The target is competence protein ComG from Bacillus, possibly a single domain of it.

Target sequence: MLISGSLAMFFHLFLARQQENEGFMQREWIISVEQIMNECKQSQTVQTAEHGSVLICRNLSGQEVRFEIYHSMIRKRVDGKGHVPILGHIKTMKAEVRNGMLWLKVKSENDKEYQTAVPVYTSLGGG

Starting antibody Fv, numbered sequentially along each chain: VH: QVQLVQSGAEVKKPGASVKVSCKASGYNFAELNVVWVRQAPGQGLEWMGDLYNRVNLTFYSENFKGRVTMTRDTSTSTVYMELSSLRSEDTAVYYCARLDTEEAYLDHWGQGTLVTVSS VL: DIQMTQSPSSLSASVGDRVTITCQASQDIKKDLSWYQQKPGKAPKLLIYYADDLEDGVPSRFSGSGSGQDYTLTISSLQPEDFATYYCLQLYDRPYTFGQGTKLEIK

Computed backbone of the complex, before any changes:
């Protein structure tokens, strides 16, 4: 009885910790990824660098907005300035622009992945 | 009118811990980024670590070997720095400062907290 | 780690003099350098950020310059209230590091 009750308590605490971590990651991811995707969706151009680990958007004001990993966070820079934290506890970020779509995949330090896509403008269709 | 107000001076014995508070006002605490800096008497400035509220990240200088812990209390708009296992060479003035992450500078500083560790 | 070598460690100058203080980084820090003034018993005060941008409320006799590894703070006409210790700080990468400081004394 006591052993069974103690085991149930440990499972309950374990499940609560798992749910909290997943809930935090999901909320923080959605909010932060939406910020990135909205910035790039509204930009004049979108491109990638460093094999997709750097995402570069030129906004309507002509500024270069750069998203990249910096010390376990996705960092935003504008015209080469700043260390604006966008999303923390991130292991990797991978961006790809294909067929007018920006794909973004983010992997947390816990190896959880989230991928999403939005349509983006291209400078000129045929170049 | 961003203000950072720190707790008062402390006298400690070697081996004790000290917890310095830094209360922020005049802006959105959820967006606060704080750097902790210390200055031993007659010496220069030394980075101890930094805290980013919005992304819940904290970074510590390796010079303190895990003796530093930085925390926050959103209900009081206060950040804390705790230094454990105090030594006489930890005698210093401890500052909190707001980090502007868009252009990378420390634009508002607390008044400083003198911590004296006497052997 | 990025080392910041600040020089001179101290200097004496007269009111009206042009004063320069330098910081050299051990690597390119992309202008992520700021300058601070500290008077005795007070917290540091931001003067210059991003190497050459003047903080609001700082007198125009203060200016900054530099790029890459070499940065300079200039006071074009020294005033009595400029008696202080000056520090540079790099915020390019962790660990963040200060120069060792320059104590400016007025003759």
């Amino acid at each position: 009885m006591l052993i069974s009750g103690s085991l149930a308590m440990f499972f309950h605490l374990f499940l609560a910790r798992q749910q909290e971590n997943e809930g935090f990651m999901q909320r923080e991811w959605i909010i932060s990824v939406e910020q990135i995707m909205n910035e790039c969706k509204q930009s004049q151009t979108v491109q990638t660098a460093e094999h997709g680990s750097v995402l570069i958007c030129r906004n309507l004001s002509g500024q270069e907005v750069r998203f990249e990993i910096y010390h376990s966070m996705i960092r935003k820079r504008v015209d080469g300035k700043g260390h604006v934290p966008i999303l923390g506890h991130i292991k990797t970020m991978k961006a790809e622009v294909r067929n007018g779509m920006l794909w973004l995949k983010v992997k947390s330090e816990n190896d959880k992945e989230y991928q999403t896509a939005v349509p983006v403008y291209t400078s000129l269709g045929g170049g | 009118q961003v203000q950072l107000v720190q707790s008062g001076a402390e006298v400690k014995k070697p081996g004790a811990s000290v917890k310095v508070s830094c209360k922020a006002s005049g802006y959105n605490f959820a967006e606060l980024n704080v750097v902790w800096v210390r200055q031993a008497p007659g010496q220069g400035l030394e980075w101890m670590g930094d805290l980013y509220n919005r992304v819940n990240l904290t970074f510590y200088s390796e010079n303190f070997k895990g003796r530093v812990t930085m925390t926050r209390d959103t209900s009081t708009s206060t950040v804390y720095m705790e230094l454990s296992s105090l030594r006489s060479e930890d005698t210093a003035v401890y500052y909190c400062a707001r980090l502007d992450t868009e252009e990378a500078y420390l634009d508002h500083w607390g008044q400083g907290t003198l911590v004296t560790v006497s052997s | 780690d990025i080392q910041m070598t600040q020089s001179p460690s101290s200097l004496s100058a007269s009111v009206g003099d042009r004063v320069t203080i330098t910081c050299q980084a051990s690597q390119d820090i992309k202008k992520d350098l700021s300058w601070y003034q500290q008077k005795p018993g007070k917290a540091p005060k931001l003067l210059i950020y991003y190497a050459d941008d003047l903080e609001d409320g700082v007198p125009s006799r203060f200016s900054g310059s530099g790029s890459g590894q070499d940065y300079t703070l200039t006071i074009s006409s020294l005033q009595p209230e400029d008696f202080a210790t000056y520090y540079c700080l790099q915020l390019y990468d962790r660990p963040y590091t200060f120069g060792q400081g320059t104590k400016l004394e007025i003759k």

All structures and outcomes here come from prediction, not from measurement.

The first variant combines light D32W and light Y96R. Light D32, in CDR-L1, forms a salt bridge with target R77 and a hydrogen bond to target H83, while light Y96, in CDR-L3, only grazes target Y70. The predicted verdict is a large loss, and the starting design remains the parent sequence. No reliable pose emerges. Removing an acid beside R77 while adding a positive charge is a plausible cause, though the mutations cannot be separated.

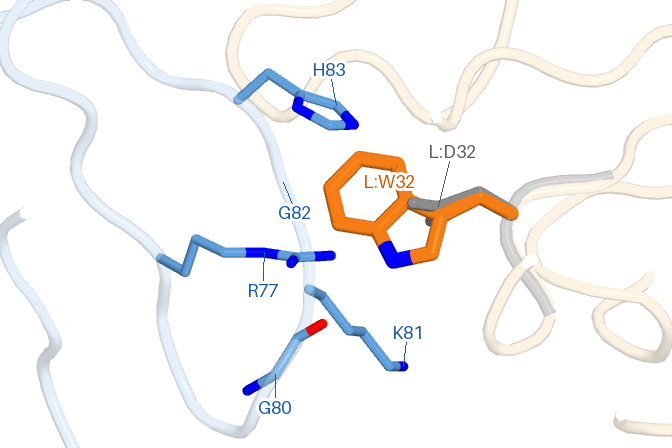
Light D32W overlaid on the parent pose near target R77 and H83, with the old side chain gray, the new one orange and target residues blue. Only one of the repeated predictions is pictured each time, with dashes for its possible hydrogen bonds; only those that persist from model to model count as bonds in the text.

Light D32Y replaces the same aspartate, this time alongside light Y92Q, at a CDR-L3 position whose backbone hydrogen-bonds to target Y70. Carrying both, the antibody is predicted to bind far more weakly than the parent sequence, and the pair is discarded. Again the pose is uncertain. Both aromatic replacements remove the charge pairing with R77, which suggests that it matters, although neither is tested alone.

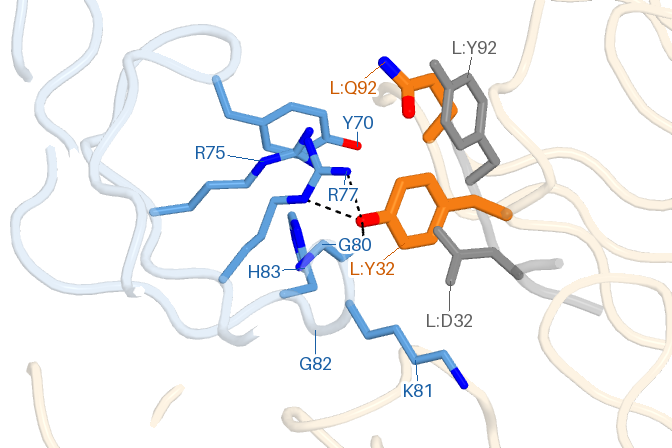
Light D32Y and Y92Q with target Y70, R75, R77 and H83.

Light D93N alters a CDR-L3 aspartate that hydrogen-bonds to target H71. The variant's predicted affinity decreases, so the aspartate stays. Asparagine preserves the bond and has nearly the same shape, which points to the lost negative charge as the likely cost.

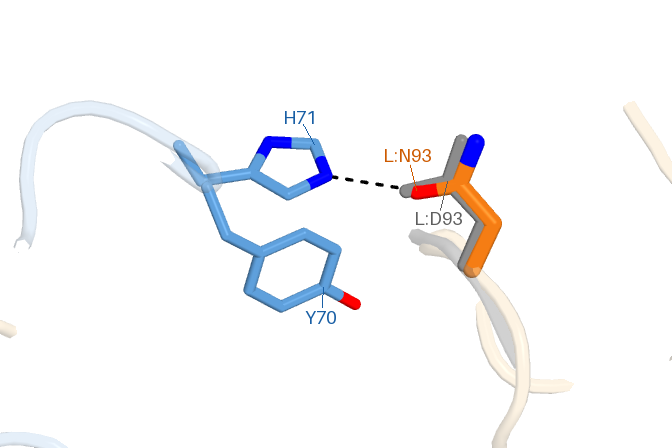
Light D93N beside target Y70 and H71.

In CDR-L2, light Y50R replaces a ring that lies against target K81. Introduced into this binder, it is a major setback for predicted binding and is dropped. The complex cannot be placed with confidence. An aromatic face suits a lysine side chain, whereas arginine probably repels it.

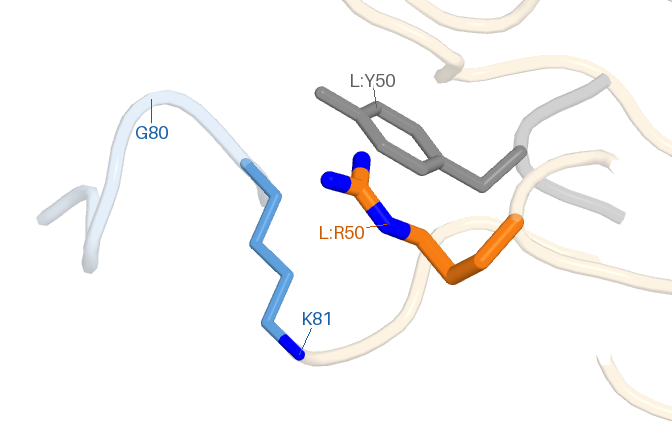
Light Y50R beside target G80 and K81.

Light Y50K changes that tyrosine together with heavy L57P, which replaces a CDR-H2 leucine resting on target M73, G88 and H89. The computed verdict is a large loss, and the parent sequence stands. There is no dependable pose to inspect. A positive charge again occupies the position facing K81, but proline may also distort the heavy-chain loop.

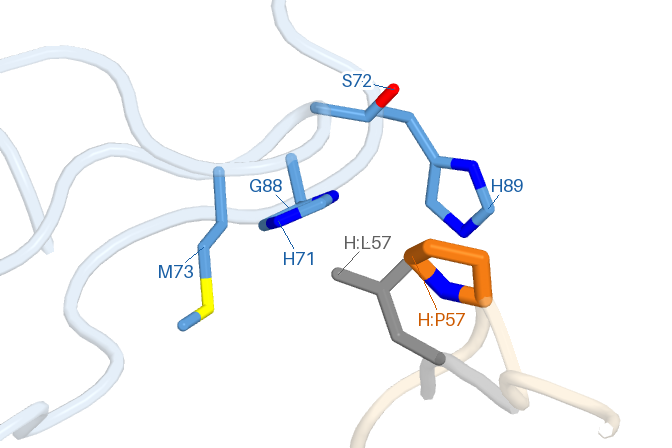
Heavy L57P overlaid on the parent pose near target M73, G88 and H89.

Heavy V55F enlarges a CDR-H2 residue that contacts target P85 and L87. With this mutation the antibody is predicted to bind more strongly, and the variant becomes the parent sequence. The phenylalanine spreads across target E28, P85, I86, L87 and G88, and its backbone hydrogen-bonds to target H89. Heavy R54 exchanges its bond to the P85 backbone for a salt bridge with E28, and light D93 gains a bond to target Y70, while heavy N56 loses its bond to H89 and heavy L57 leaves G88. The ring probably covers a largely nonpolar surface that valine only partly reaches.

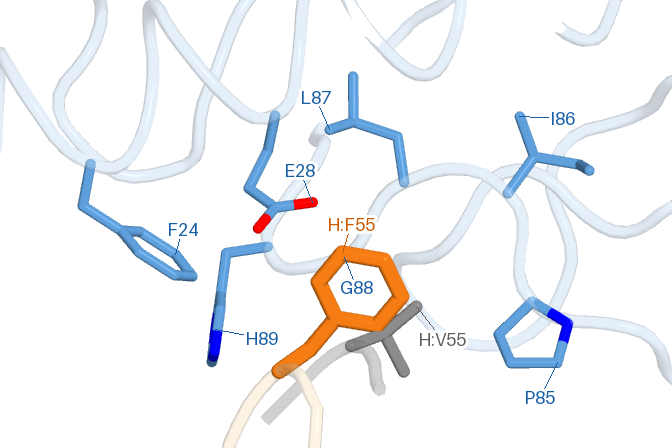
Heavy V55F among target F24, E28 and P85 through H89.

The next variant pairs heavy L57H with light Y96Q. The leucine now rests on target M73 and H89, and the tyrosine brushes target H83. Predicted affinity falls, and neither mutation is kept. Histidine stays against H89 and bonds to the backbone of target H71 but gives up M73; glutamine merely skims target Y70. Losing nonpolar contact with the methionine may outweigh the new bond, though the light-chain mutation could contribute.

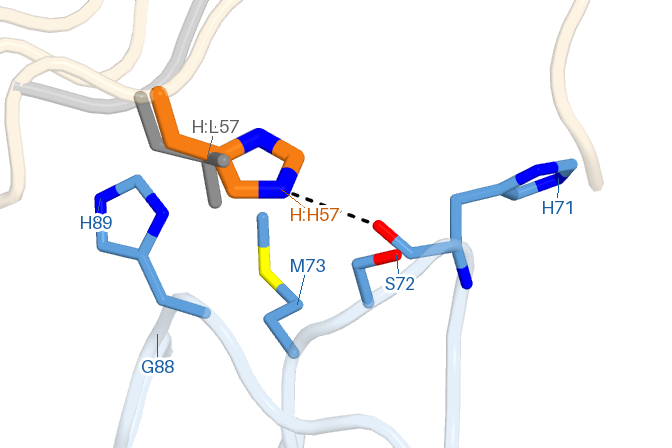
Heavy L57H with target H71, M73 and H89.

Heavy A104N, in CDR-H3, arrives with light R94L, in CDR-L3. The alanine has only marginal contact with target H83, as does the arginine with target Y70 and H71. Together the mutations improve predicted binding, and both enter the parent sequence. Asparagine settles against target G82 and H83, while leucine lies on H71 and bonds to Y70 through its backbone. Heavy Y52 also engages H83 and light D53 regains a salt bridge with target K81, although light L91, light D93 and heavy E102 lose contacts with target H83, Y70 and V84, respectively. A closer fit around the target histidines may explain the gain, but neither mutation can be credited alone.

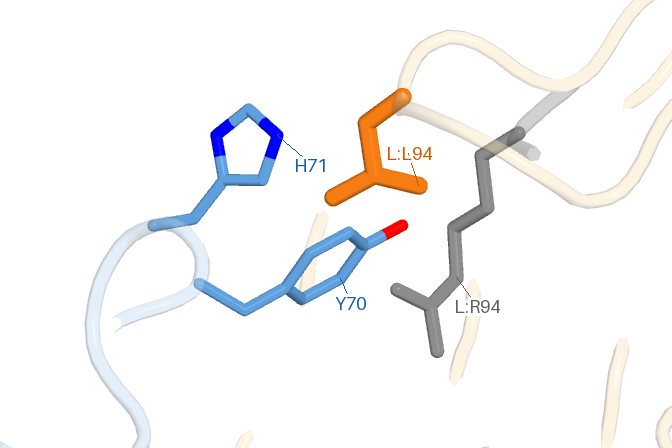
Light R94L beside target Y70 and H71.

Light Y92E and D93Q change adjacent residues: the tyrosine, now only loosely touching target Y70, R75 and R77, and the aspartate bonded to target H71. The predicted verdict is a loss, leaving the parent sequence unchanged. Glutamate forms a salt bridge with R77, but glutamine loses the H71 bond, and heavy N104 withdraws from target G82 and H83. The new charge pair apparently fails to compensate.

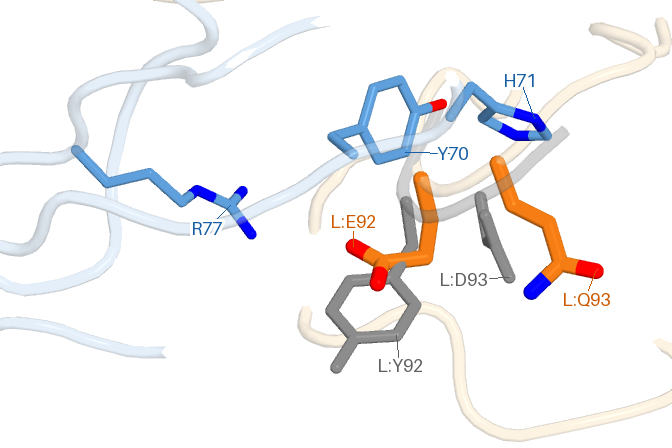
Light Y92E and D93Q with target Y70, H71 and R77.

Heavy T101V modifies a CDR-H3 residue that lies along target H83, V84 and P85 and bonds to H83 backbone to backbone. The antibody is expected to bind about as well as the parent sequence, which is retained. Valine reproduces these contacts, suggesting that shape and backbone matter here more than the hydroxyl.

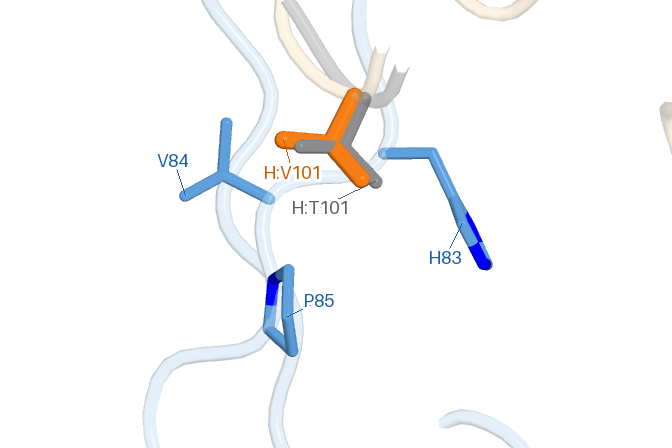
Heavy T101V against target H83, V84 and P85.

Heavy R54N and light D93M replace the partners of target E28 and H71, respectively. Predicted affinity drops sharply, and the variant is set aside. Asparagine finds no stable contact, and methionine only grazes target Y70. Losing both the salt bridge and the hydrogen bond probably accounts for the drop, in unknown proportions.

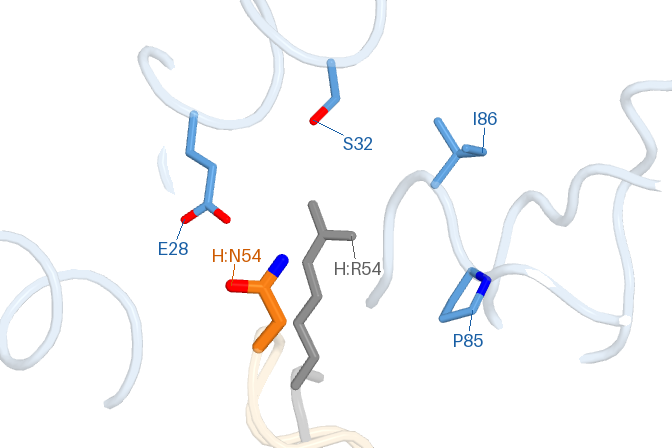
Heavy R54N near target E28, S32, P85 and I86.

Heavy L32Q changes a CDR-H1 residue with no persistent target contact. It is a neutral change for predicted binding and is not carried forward. Glutamine likewise stays clear of the target, which presumably explains the indifference.

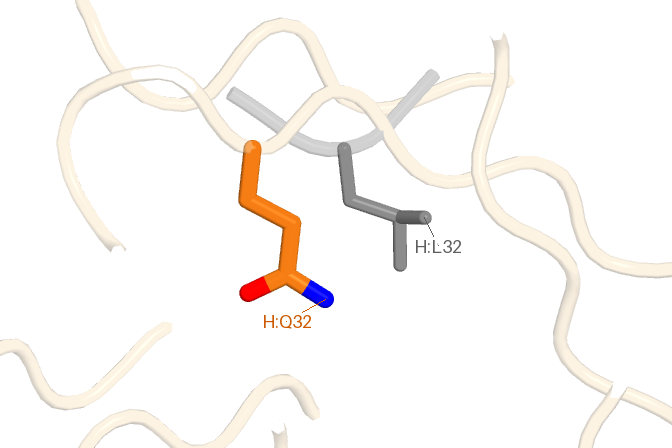
Heavy L32Q, with no target residue close enough to be drawn.

In CDR-H2, heavy F59L replaces a ring set against target H71. The computed verdict is a loss, so phenylalanine remains. Leucine still touches H71, while heavy N104 loses target H83 and heavy E102 regains target V84. A flat aromatic side chain may complement the histidine better than a branched one.

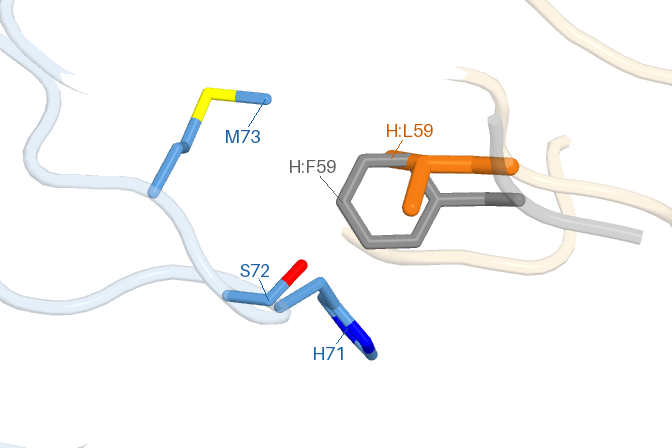
Heavy F59L with target H71, S72 and M73.

Heavy F55R and F59P replace both the phenylalanine spanning target E28 and P85 through G88 and the one on target H71. The resulting antibody is predicted to bind far more weakly and is discarded. Arginine forms a salt bridge with E28 and hydrogen bonds to target Q35 and the I86 backbone, but abandons L87, G88 and the bond to H89. Proline makes no lasting contact. The new polar interactions seem unable to replace the packing of the rings, although proline may also disturb the backbone.

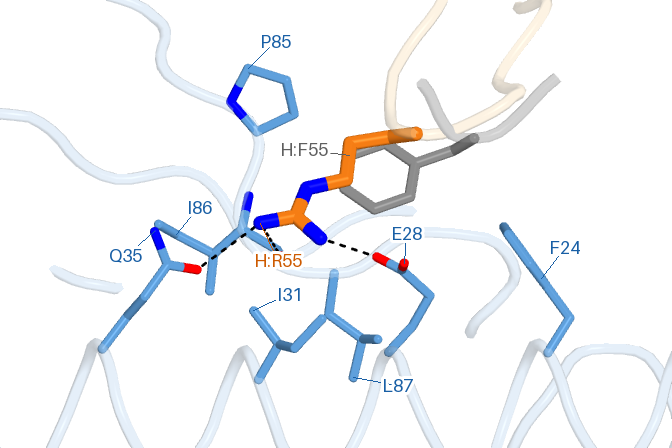
Heavy F55R among target E28, Q35, P85, I86 and L87.

Heavy L57I substitutes an isomer for the leucine on target M73 and H89. Predicted affinity decreases, and leucine is kept. Isoleucine contacts target G88 and H89 but misses M73, as histidine did, strengthening the inference that reaching the methionine matters.

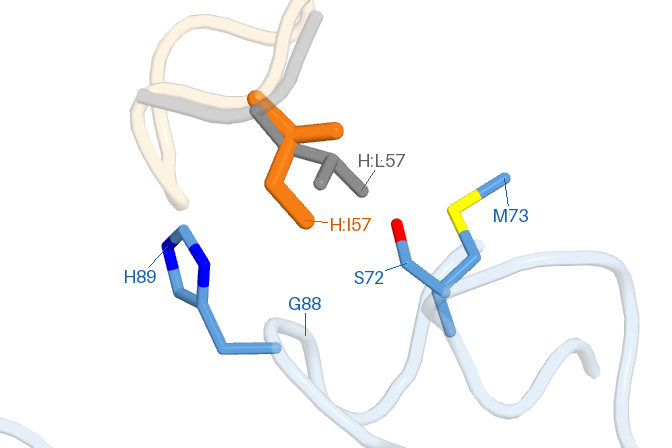
Heavy L57I with target M73, G88 and H89.

Heavy F59Y adds a hydroxyl to the ring on target H71. The mutation is neutral for predicted binding, and the parent sequence stands. Tyrosine keeps H71, reaches target M73 and hydrogen-bonds to the side chain and backbone of target S72. The added contacts bring no evident benefit, perhaps because they displace bonds to water.

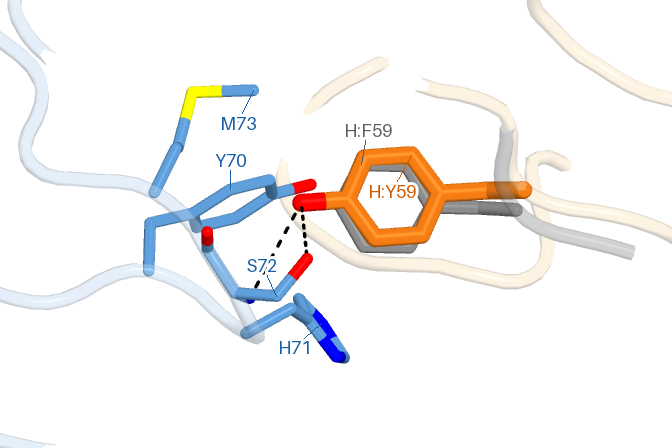
Heavy F59Y with target H71, S72 and M73.

Heavy Y52D replaces a CDR-H2 tyrosine that covers target M73, H83 and P85 and hydrogen-bonds to H83. The predicted verdict is a large loss, and the mutation is rejected. Aspartate retains only P85, and heavy F59 shifts from target H71 to M73. A short, charged side chain probably leaves this surface poorly filled.

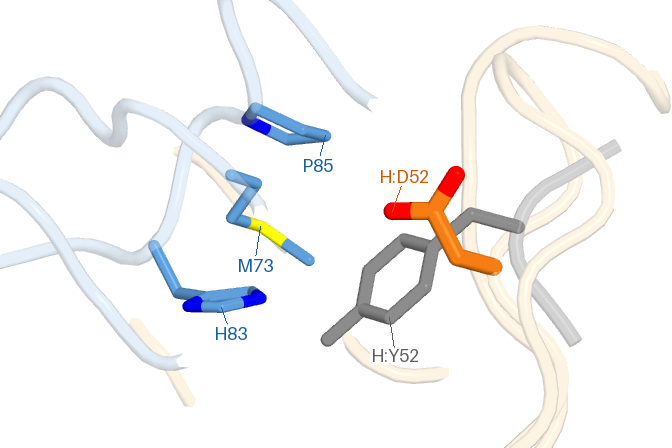
Heavy Y52D with target M73, H83 and P85.

The best design overall carries heavy V55F, heavy A104N and light R94L. Its interface is modelled with confidence, and its predicted binding is far better than that of the starting design.

Final sequence: VH: QVQLVQSGAEVKKPGASVKVSCKASGYNFAELNVVWVRQAPGQGLEWMGDLYNRFNLTFYSENFKGRVTMTRDTSTSTVYMELSSLRSEDTAVYYCARLDTEENYLDHWGQGTLVTVSS VL: DIQMTQSPSSLSASVGDRVTITCQASQDIKKDLSWYQQKPGKAPKLLIYYADDLEDGVPSRFSGSGSGQDYTLTISSLQPEDFATYYCLQLYDLPYTFGQGTKLEIK

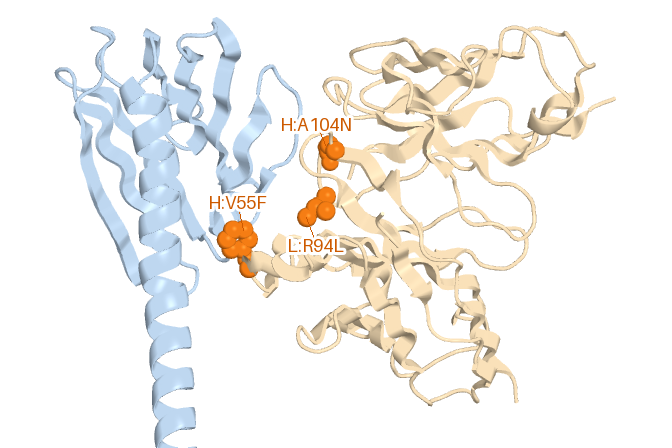
The final complex, with the target pale blue, the binder pale orange and side chains that differ from the start as orange spheres.

Against ComG, the predictions favor a CDR-H2 rich in aromatic and nonpolar side chains: tyrosine at heavy 52 over target M73, H83 and P85, phenylalanine at heavy 55 along target P85 through G88, leucine at heavy 57 reaching M73, and phenylalanine or tyrosine at heavy 59 on target H71. Threonine or valine serves at heavy 101, whose backbone pairs with H83, and heavy N104 and light L94 are favored as a pair. Around these, the models prefer aspartate at light 93 for H71 and tyrosine at light 50 for target K81. They also support keeping heavy R54 opposite target E28 and light D32 opposite target R77, though these are only changed alongside other mutations. They disfavor a positive charge facing K81, removal of those charge partners, and trading the CDR-H2 packing for smaller or polar side chains, even ones that add hydrogen bonds.